Scientist: The target is NrdI from Mycoplasma capricolum subsp. capricolum: MHSNVKKVTDKDVIKPVGVPFVVYFSSISNNTHRFIQKLEIENLRIPYEIEQSISVDRDYVLVTPTYSGGGEYVEGAVPKQVIKFLNNKQNRSFCRGVISSGNTNFGDTFGIAGPIISKKLNVPFLYQFELLGTQHDVSQIKQILFKFWEDGNNERK

The starting minibinder is: QFSEAERLVESFLRLLRKGQLHLMSGSTFIEVARFVTEMPRSELQYLLRRQGFSASQADRLKEIGRDALKGFDEIEDQ

Folding the sequences together gives this model.
């Protein structure tokens, strides 16, 4: 039955309020970190060290890389640090959408962390980009996030 | 003659080739991941060829499917 529903339907989407805010994970390579800095949007990095924790108390969009088949210590498609972050009930409750990165060439991961998280949390999968991201991706994500917050602020008085 | 499993896998492959995976619902994607993992290699190879991919990518796609299902199960249902 799922193929008849585009994604999370518009009426089921809880749009964010406040100002745009990104929570992200980035490995020690810092590829995602450098991309996030280009957005010039308030952000918070999920710790690389698994024993460290953070919590959030405001609406955010999650940006995460996908790892599959290539990382000895990142076994599933969703980084273990992101899994830990989302398994905290408070953190999960403020997630309004997900953006994922991954290699778009066939034979690697294709950003599959996005649809996985989208389904589990019932939030929209907003965008996907290649691991390093381009200036076009920066522009697209900024437009998507500012519209998402504009809509949320107008709708959730 | 395509079963629903084959149809969904083929839809996934079309979106993958276009770089448009975000247009597929998460529910459909998880079903695709299950079908890809369970589907006989020769059947998956056939679908890959129909969509312009190399049949040699079947094992990699099955690995991607398993990694997706693992990631999905590791996030709690609440």
């Amino acid at each position: 039955m799922h193929s008849n529903v585009k994604k999370v339907t518009d009426k089921d989407v809880i749009k964010p309020v406040g100002v745009p805010f990104v929570v992200y994970f980035s490995s020690i390579s810092n590829n995602t970190h450098r991309f996030i800095q280009k957005l010039e949007i308030e952000n918070l990095r999920i710790p690389y060290e698994i024993e460290q924790s953070i919590s959030v108390d405001r609406d955010y969009v999650l940006v995460t890389p996908t790892y599959s088949g290539g990382g000895e210590y990142v076994e599933g498609a969703v980084p273990k640090q992101v899994i830990k972050f989302l398994n905290n009930k408070q953190n999960r409750s403020f997630c309004r959408g997900v953006i994922s990165s991954g290699n778009t060439n066939f034979g690697d991961t294709f950003g599959i962390a996005g649809p996985i998280i989208s389904k589990k949390l019932n939030v929209p999968f907003l965008y996907q980009f290649e691991l390093l991201g381009t200036q076009h991706d920066v522009s697209q994500i900024k437009q998507i996030l500012f519209k998402f917050w504009e809509d949320g602020n107008n709708e959730r008085k | 003659q395509f079963s629903e499993a084959e149809r969904l896998v083929e839809s996934f492959l079309r979106l993958l080739r276009k770089g448009q995976l975000h247009l597929m619902s998460g529910s459909t994607f998880i079903e695709v991941a299950r079908f890809v993992t369970e589907m006989p290699r020769s059947e998956l190879q056939y679908l890959l060829r129909r969509q312009g991919f190399s049949a040699s990518q079947a094992d990699r796609l099955k690995e991607i499917g398993r990694d997706a299902l693992k990631g999905f199960d590791e996030i709690e249902d609440q």

Every structure and outcome here is a computed prediction, with no binding measured.

Do R to Y at position 7 and L to M at position 16 reduce the binder's affinity?

Colleague: No, predicted affinity holds, and the starting design remains the parent. Y7 gains contact with target H2, while M16, hydrophobic like leucine, still rests against target F106 and F110.

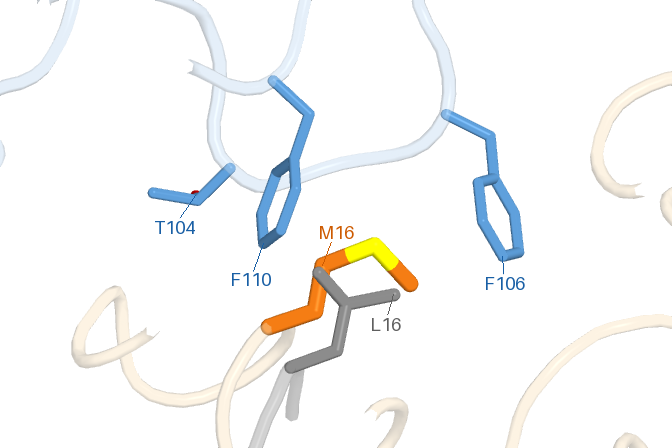
L to M at position 16 (old side chain gray, new orange), with target F106 and F110 in blue. Throughout, dashed lines are the polar contacts of just the one model drawn; the text goes by what most predictions agree on, which may be fewer bonds.

Scientist: Suppose we introduce S to T at position 25 and R to T at position 60. What happens?

Colleague: Probably little change, so the parent stays. T25 meets target N4, while T60 loses arginine's hydrogen bond to the target's S68 backbone, which seems dispensable.

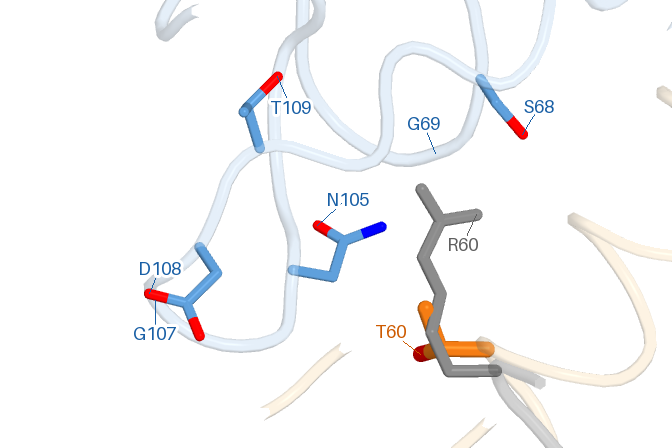
R to T at position 60, with target S68 and G69.

Scientist: Are D to S at position 67 and D to P at position 77 enhancing, neutral or detrimental?

Colleague: Neutral in the prediction, and not kept. The hydrogen bond to target S68 and salt bridge to K120 disappear. Backbone bonds involving target A77 and R92 may compensate.

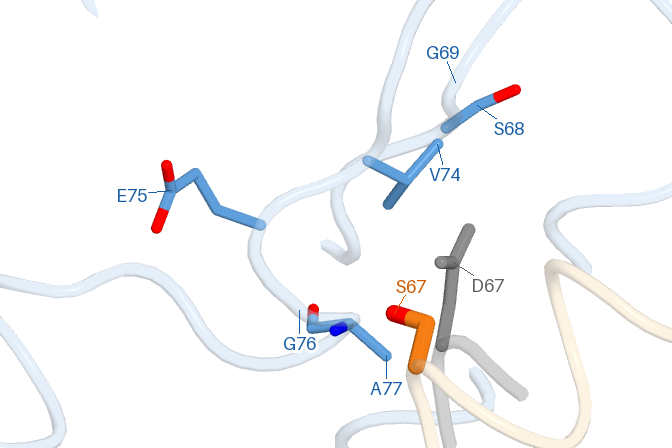
D to S at position 67, with target S68 and A77.

Scientist: True or false: Q to I at position 57 with E to V at position 74 changes binding very little.

Colleague: False; predicted binding deteriorates sharply. In the parent, Q57 touches target F106, and E74 meets target I83 and N87. This design cannot be placed reliably, so its contacts are unknown.

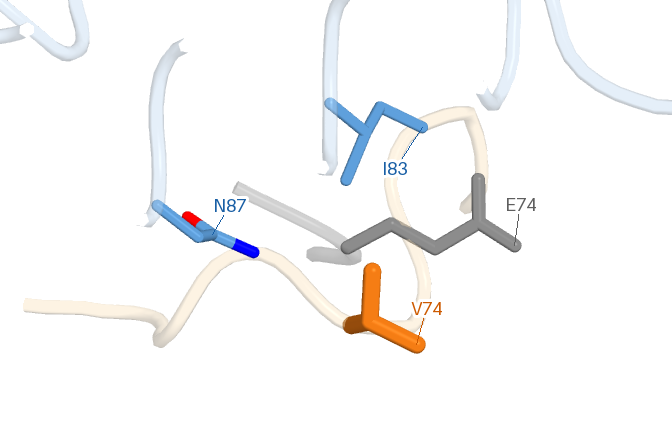
E to V at position 74, overlaid on the parent's pose, with target I83 and N87.

Scientist: How does the design with T to I at position 28 and E to P at position 76 fare?

Colleague: Worse, with an uncertain modelled placement. T28 has no stable contact to lose, but E76's backbone hydrogen-bonds to target N87 and R92, an arrangement proline might disturb.

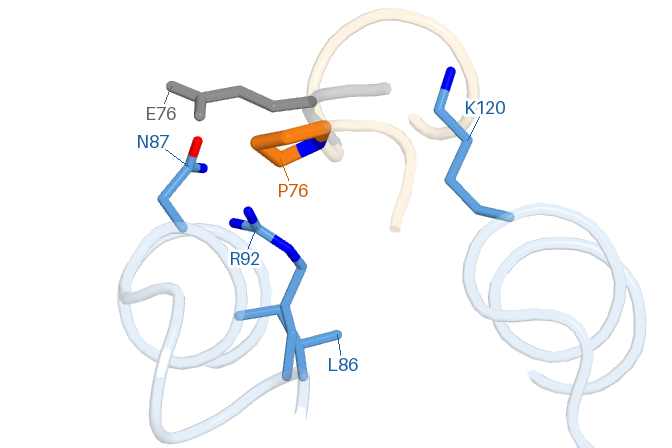
E to P at position 76, with target N87 and R92.

Scientist: Do Q to I at position 57 and E to H at position 74 reduce affinity?

Colleague: Yes, predicted affinity drops steeply, again without a dependable pose. Both designs carrying I57 also replace E74, so either position could be responsible.

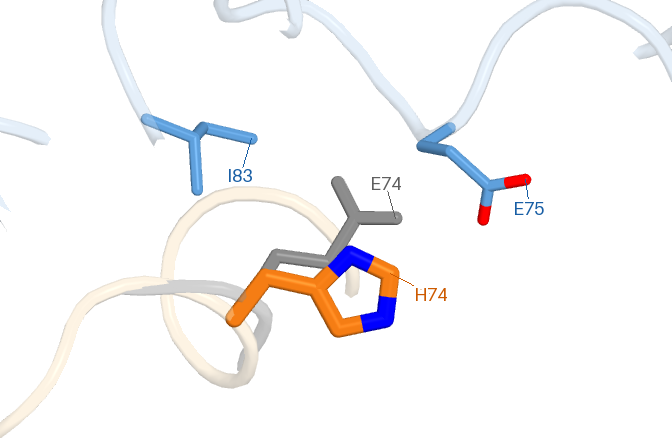
E to H at position 74, with target E75 and I83.

Scientist: Suppose we make D to A at position 67 and I to L at position 75?

Colleague: Binding likely improves, and this becomes the parent. A67 loses the bond to target S68 but keeps its backbone bond to target A77. L75 adds target I83 and L86 to isoleucine's contacts, perhaps filling that hydrophobic patch better.

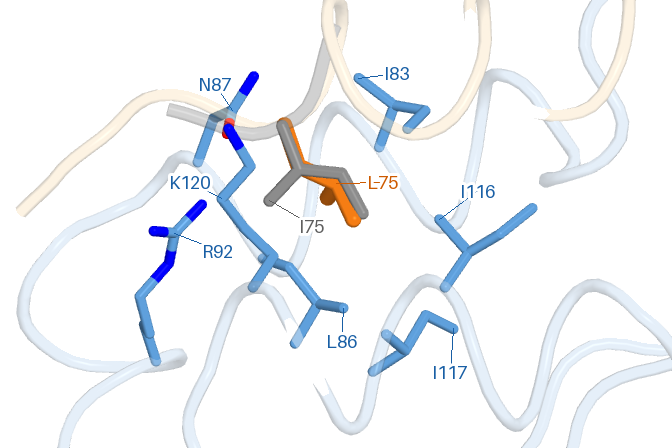
I to L at position 75, with target I83, L86 and I117.

Scientist: How would you classify A to H at position 67 with D to F at position 77?

Colleague: Detrimental, as modelled. Both larger side chains find new contacts, but the salt bridge to target K120 goes. The binder also shifts, taking its F29 and A68 off target I116.

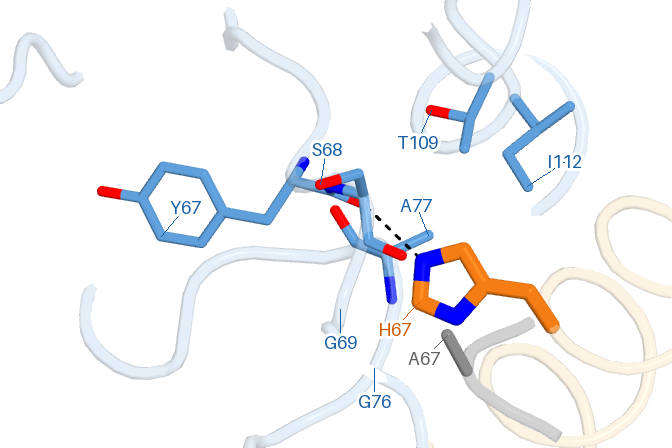
A to H at position 67, with target Y67, S68 and I112.

Scientist: True or false: L to G at position 16, Q to N at position 57 and R to K at position 60 together change little.

Colleague: False; predicted binding improves, and all three carry forward. Position 60 gives up a hydrogen bond to target S68, but N57, K60 and I64 now meet target F106. Binder F12 reaches target F110, possibly using room left by glycine.

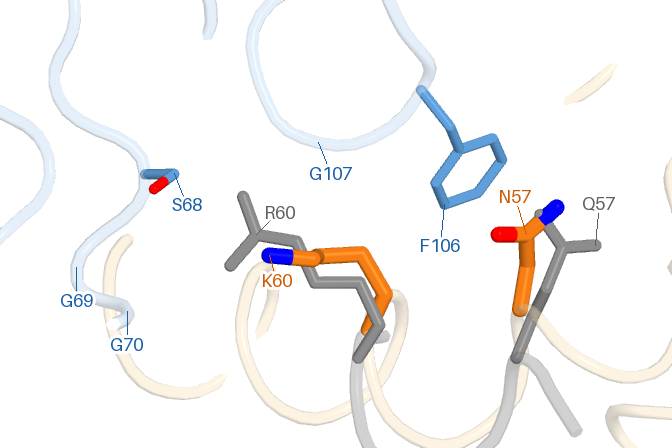
R to K at position 60 and Q to N at position 57, with target S68 and F106.

Scientist: How do A to G at position 67 and E to F at position 74 fare?

Colleague: Far worse, with no trustworthy predicted pose. Glycine may loosen the helix that meets target A77, or replacing E74 may disrupt contacts with target I83 and N87.

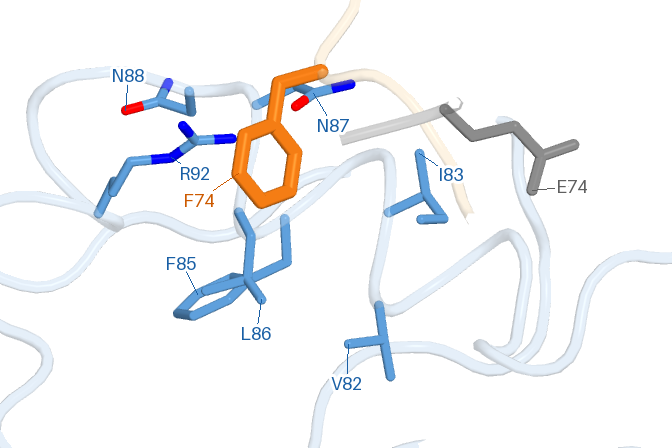
E to F at position 74, overlaid on the parent's pose, with target I83 and N87.

Scientist: Do G to W at position 16, S to M at position 25 and A to F at position 68 reduce affinity?

Colleague: Yes, greatly, in the prediction. W16 reaches target F106 and F68 adds target I112, but M25 loses serine's bonds to target K6. Binder F12 leaves target F110, and binder L21 leaves target I112 and P115, suggesting the added bulk disrupts the fit.

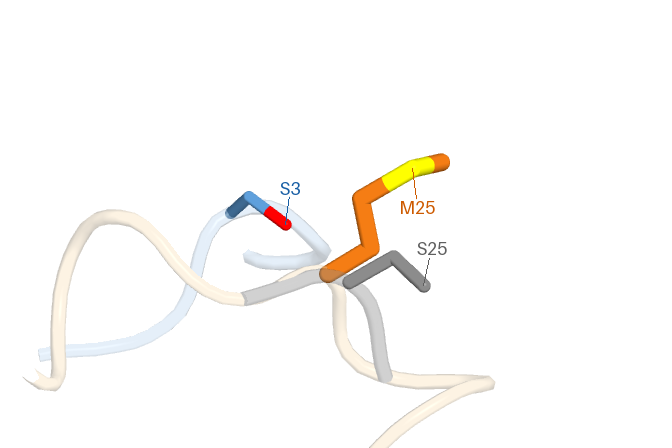
S to M at position 25, with the parent overlaid on the new pose, near target S3.

Scientist: Suppose we introduce L to K at position 23 and Q to N at position 78?

Colleague: Binding is expected to improve, giving a new parent. Position 23 goes from glancing contacts to none that persist. Where glutamine simply leans on target R92, the shorter N78 hydrogen-bonds to it and to the target's K120 backbone, plausibly securing the binder's tail.

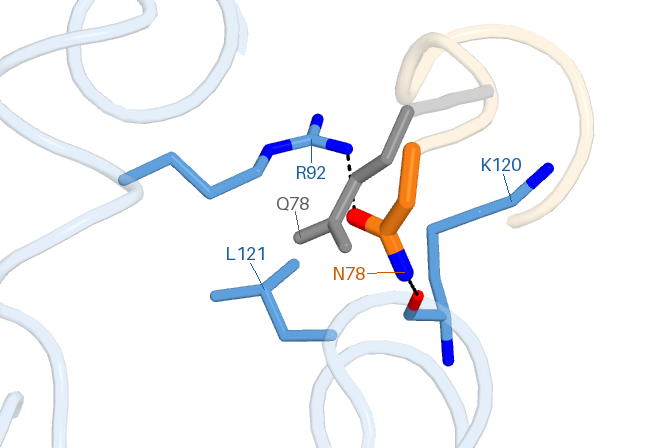
Q to N at position 78, with target R92 and K120.

Scientist: Enhancing, neutral or detrimental: L to W at position 61 with G to S at position 71?

Colleague: Enhancing, by prediction, and both are kept. Unlike glycine, S71 offers a hydroxyl, which bonds to the target backbone at A77 and V78. Position 61 switches from target F106 to F110, pairing aromatic rings, while binder L48, F53 and N57 also leave F106. Either substitution could drive the gain.

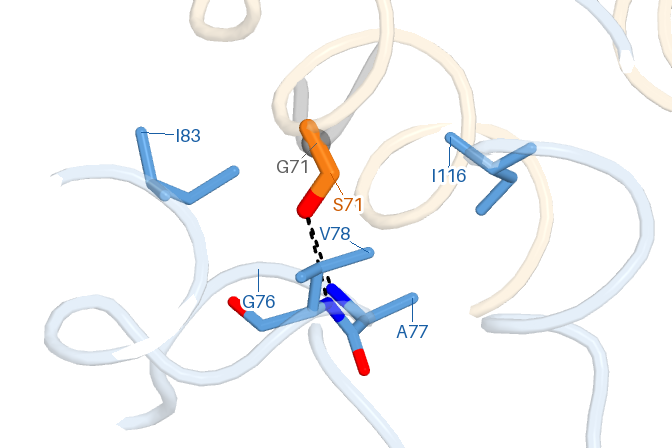
G to S at position 71, with target A77, V78 and I116.

Scientist: True or false: G to L at position 16, E to D at position 31 and E to D at position 76 make little difference.

Colleague: False; computed binding weakens. D76 preserves glutamate's contacts, and position 31 has no lasting ones either way. Binder F12 loses target F110 and I112, perhaps crowded by L16.

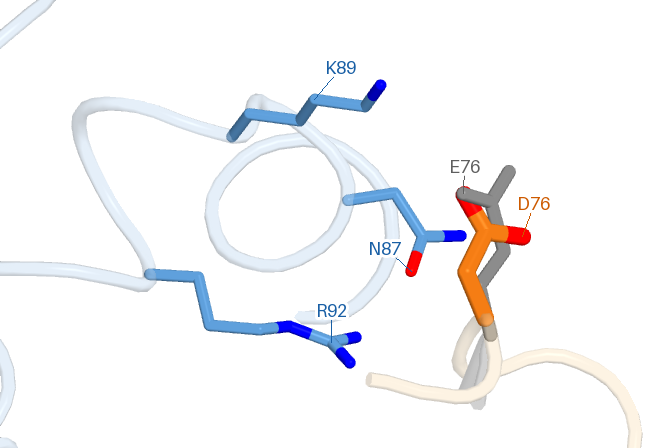
E to D at position 76, with target N87 and R92.

Scientist: How do G to L at position 16 and E to D at position 31 fare alongside L to I at position 75?

Colleague: Worse in the prediction. Binder F12 loses the same contacts, and I75, branching closer to the backbone than leucine, misses target L86 and I117.

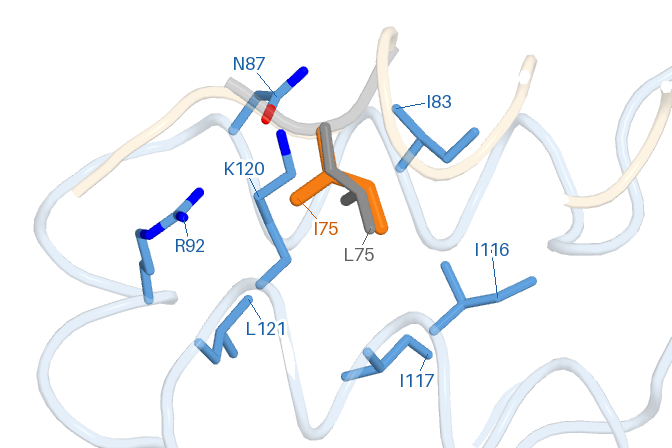
L to I at position 75, with target I83, I117 and K120.

Scientist: Do F to H at position 29 and I to V at position 64 reduce affinity?

Colleague: Yes, modelled affinity falls sharply, although V64 gains contacts. H29 loses target I116, and binder F12 and L21 lose target I112. Polar histidine may suit this hydrophobic surface poorly.

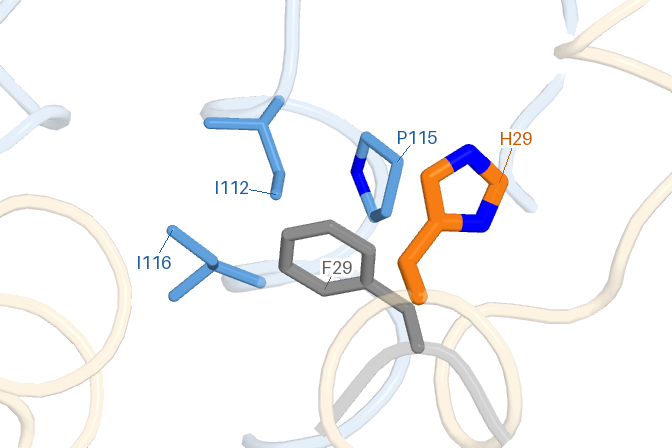
F to H at position 29, with target I112, P115 and I116.

Scientist: Suppose we make N to D at position 57 and I to F at position 64?

Colleague: Predicted binding weakens. Position 57 stays out of steady contact, while F64 engages target S68, F110 and I112 more than isoleucine does. Binder Q20 loses its bond to target Q128, but the contacts offer no clear explanation.

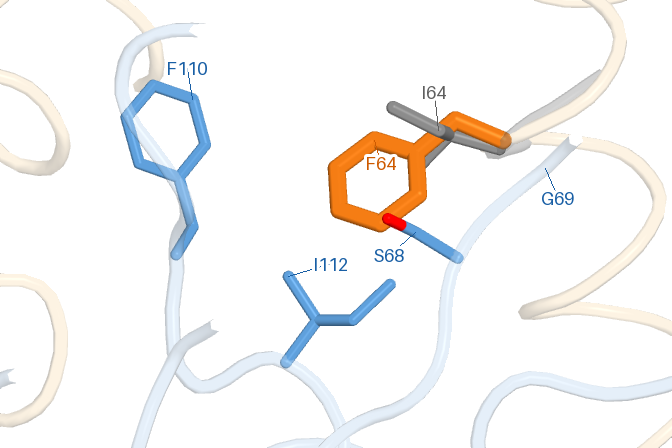
I to F at position 64, with target S68, F110 and I112.

Scientist: How would you classify L to I at position 75 with E to P at position 76?

Colleague: Detrimental, as computed. I75 loses target I117, and P76 touches target N87 and R92 without glutamate's backbone hydrogen bonds. Either loss could matter.

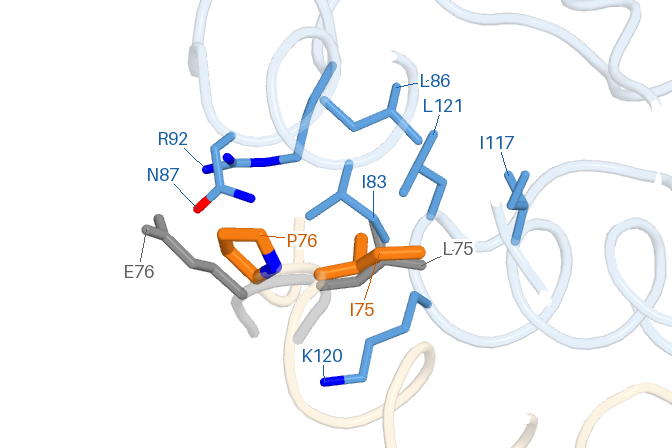
L to I at position 75 and E to P at position 76, with target N87, R92 and I117.

Scientist: Which design is best overall?

Colleague: The current parent, predicted to bind far better than the start. It carries G16, K23, N57, K60, W61, A67, S71, L75 and N78: QFSEAERLVESFLRLGRKGQLHKMSGSTFIEVARFVTEMPRSELQYLLRRQGFSASNADKWKEIGRAALKSFDELEDN

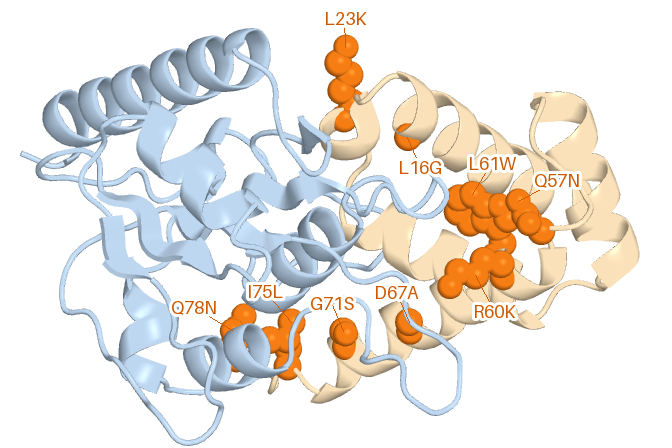
The final complex, with the target pale blue, the binder pale orange and substituted side chains as orange spheres.

Scientist: What does this target want from a binder?

Colleague: Substitutions come in groups here, so individual preferences are inferences. The predictions favor hydrophobic cover for target F110, I112, P115 and I116, supplied by binder F12, L21, F29, W61 and F72, and leucine at 75 against target I83, L86 and I117.

They also favor small residues at binder positions 16, 67 and 68, serine at 71 to bond with the target backbone, and a polar tail whose E74, E76, D77 and N78 engage target N87, R92 and K120, often through backbone hydrogen bonds.

They disfavor designs that put bulk at those small positions, replace E74, or carry histidine at 29, isoleucine at 57 or 75, or proline at 76.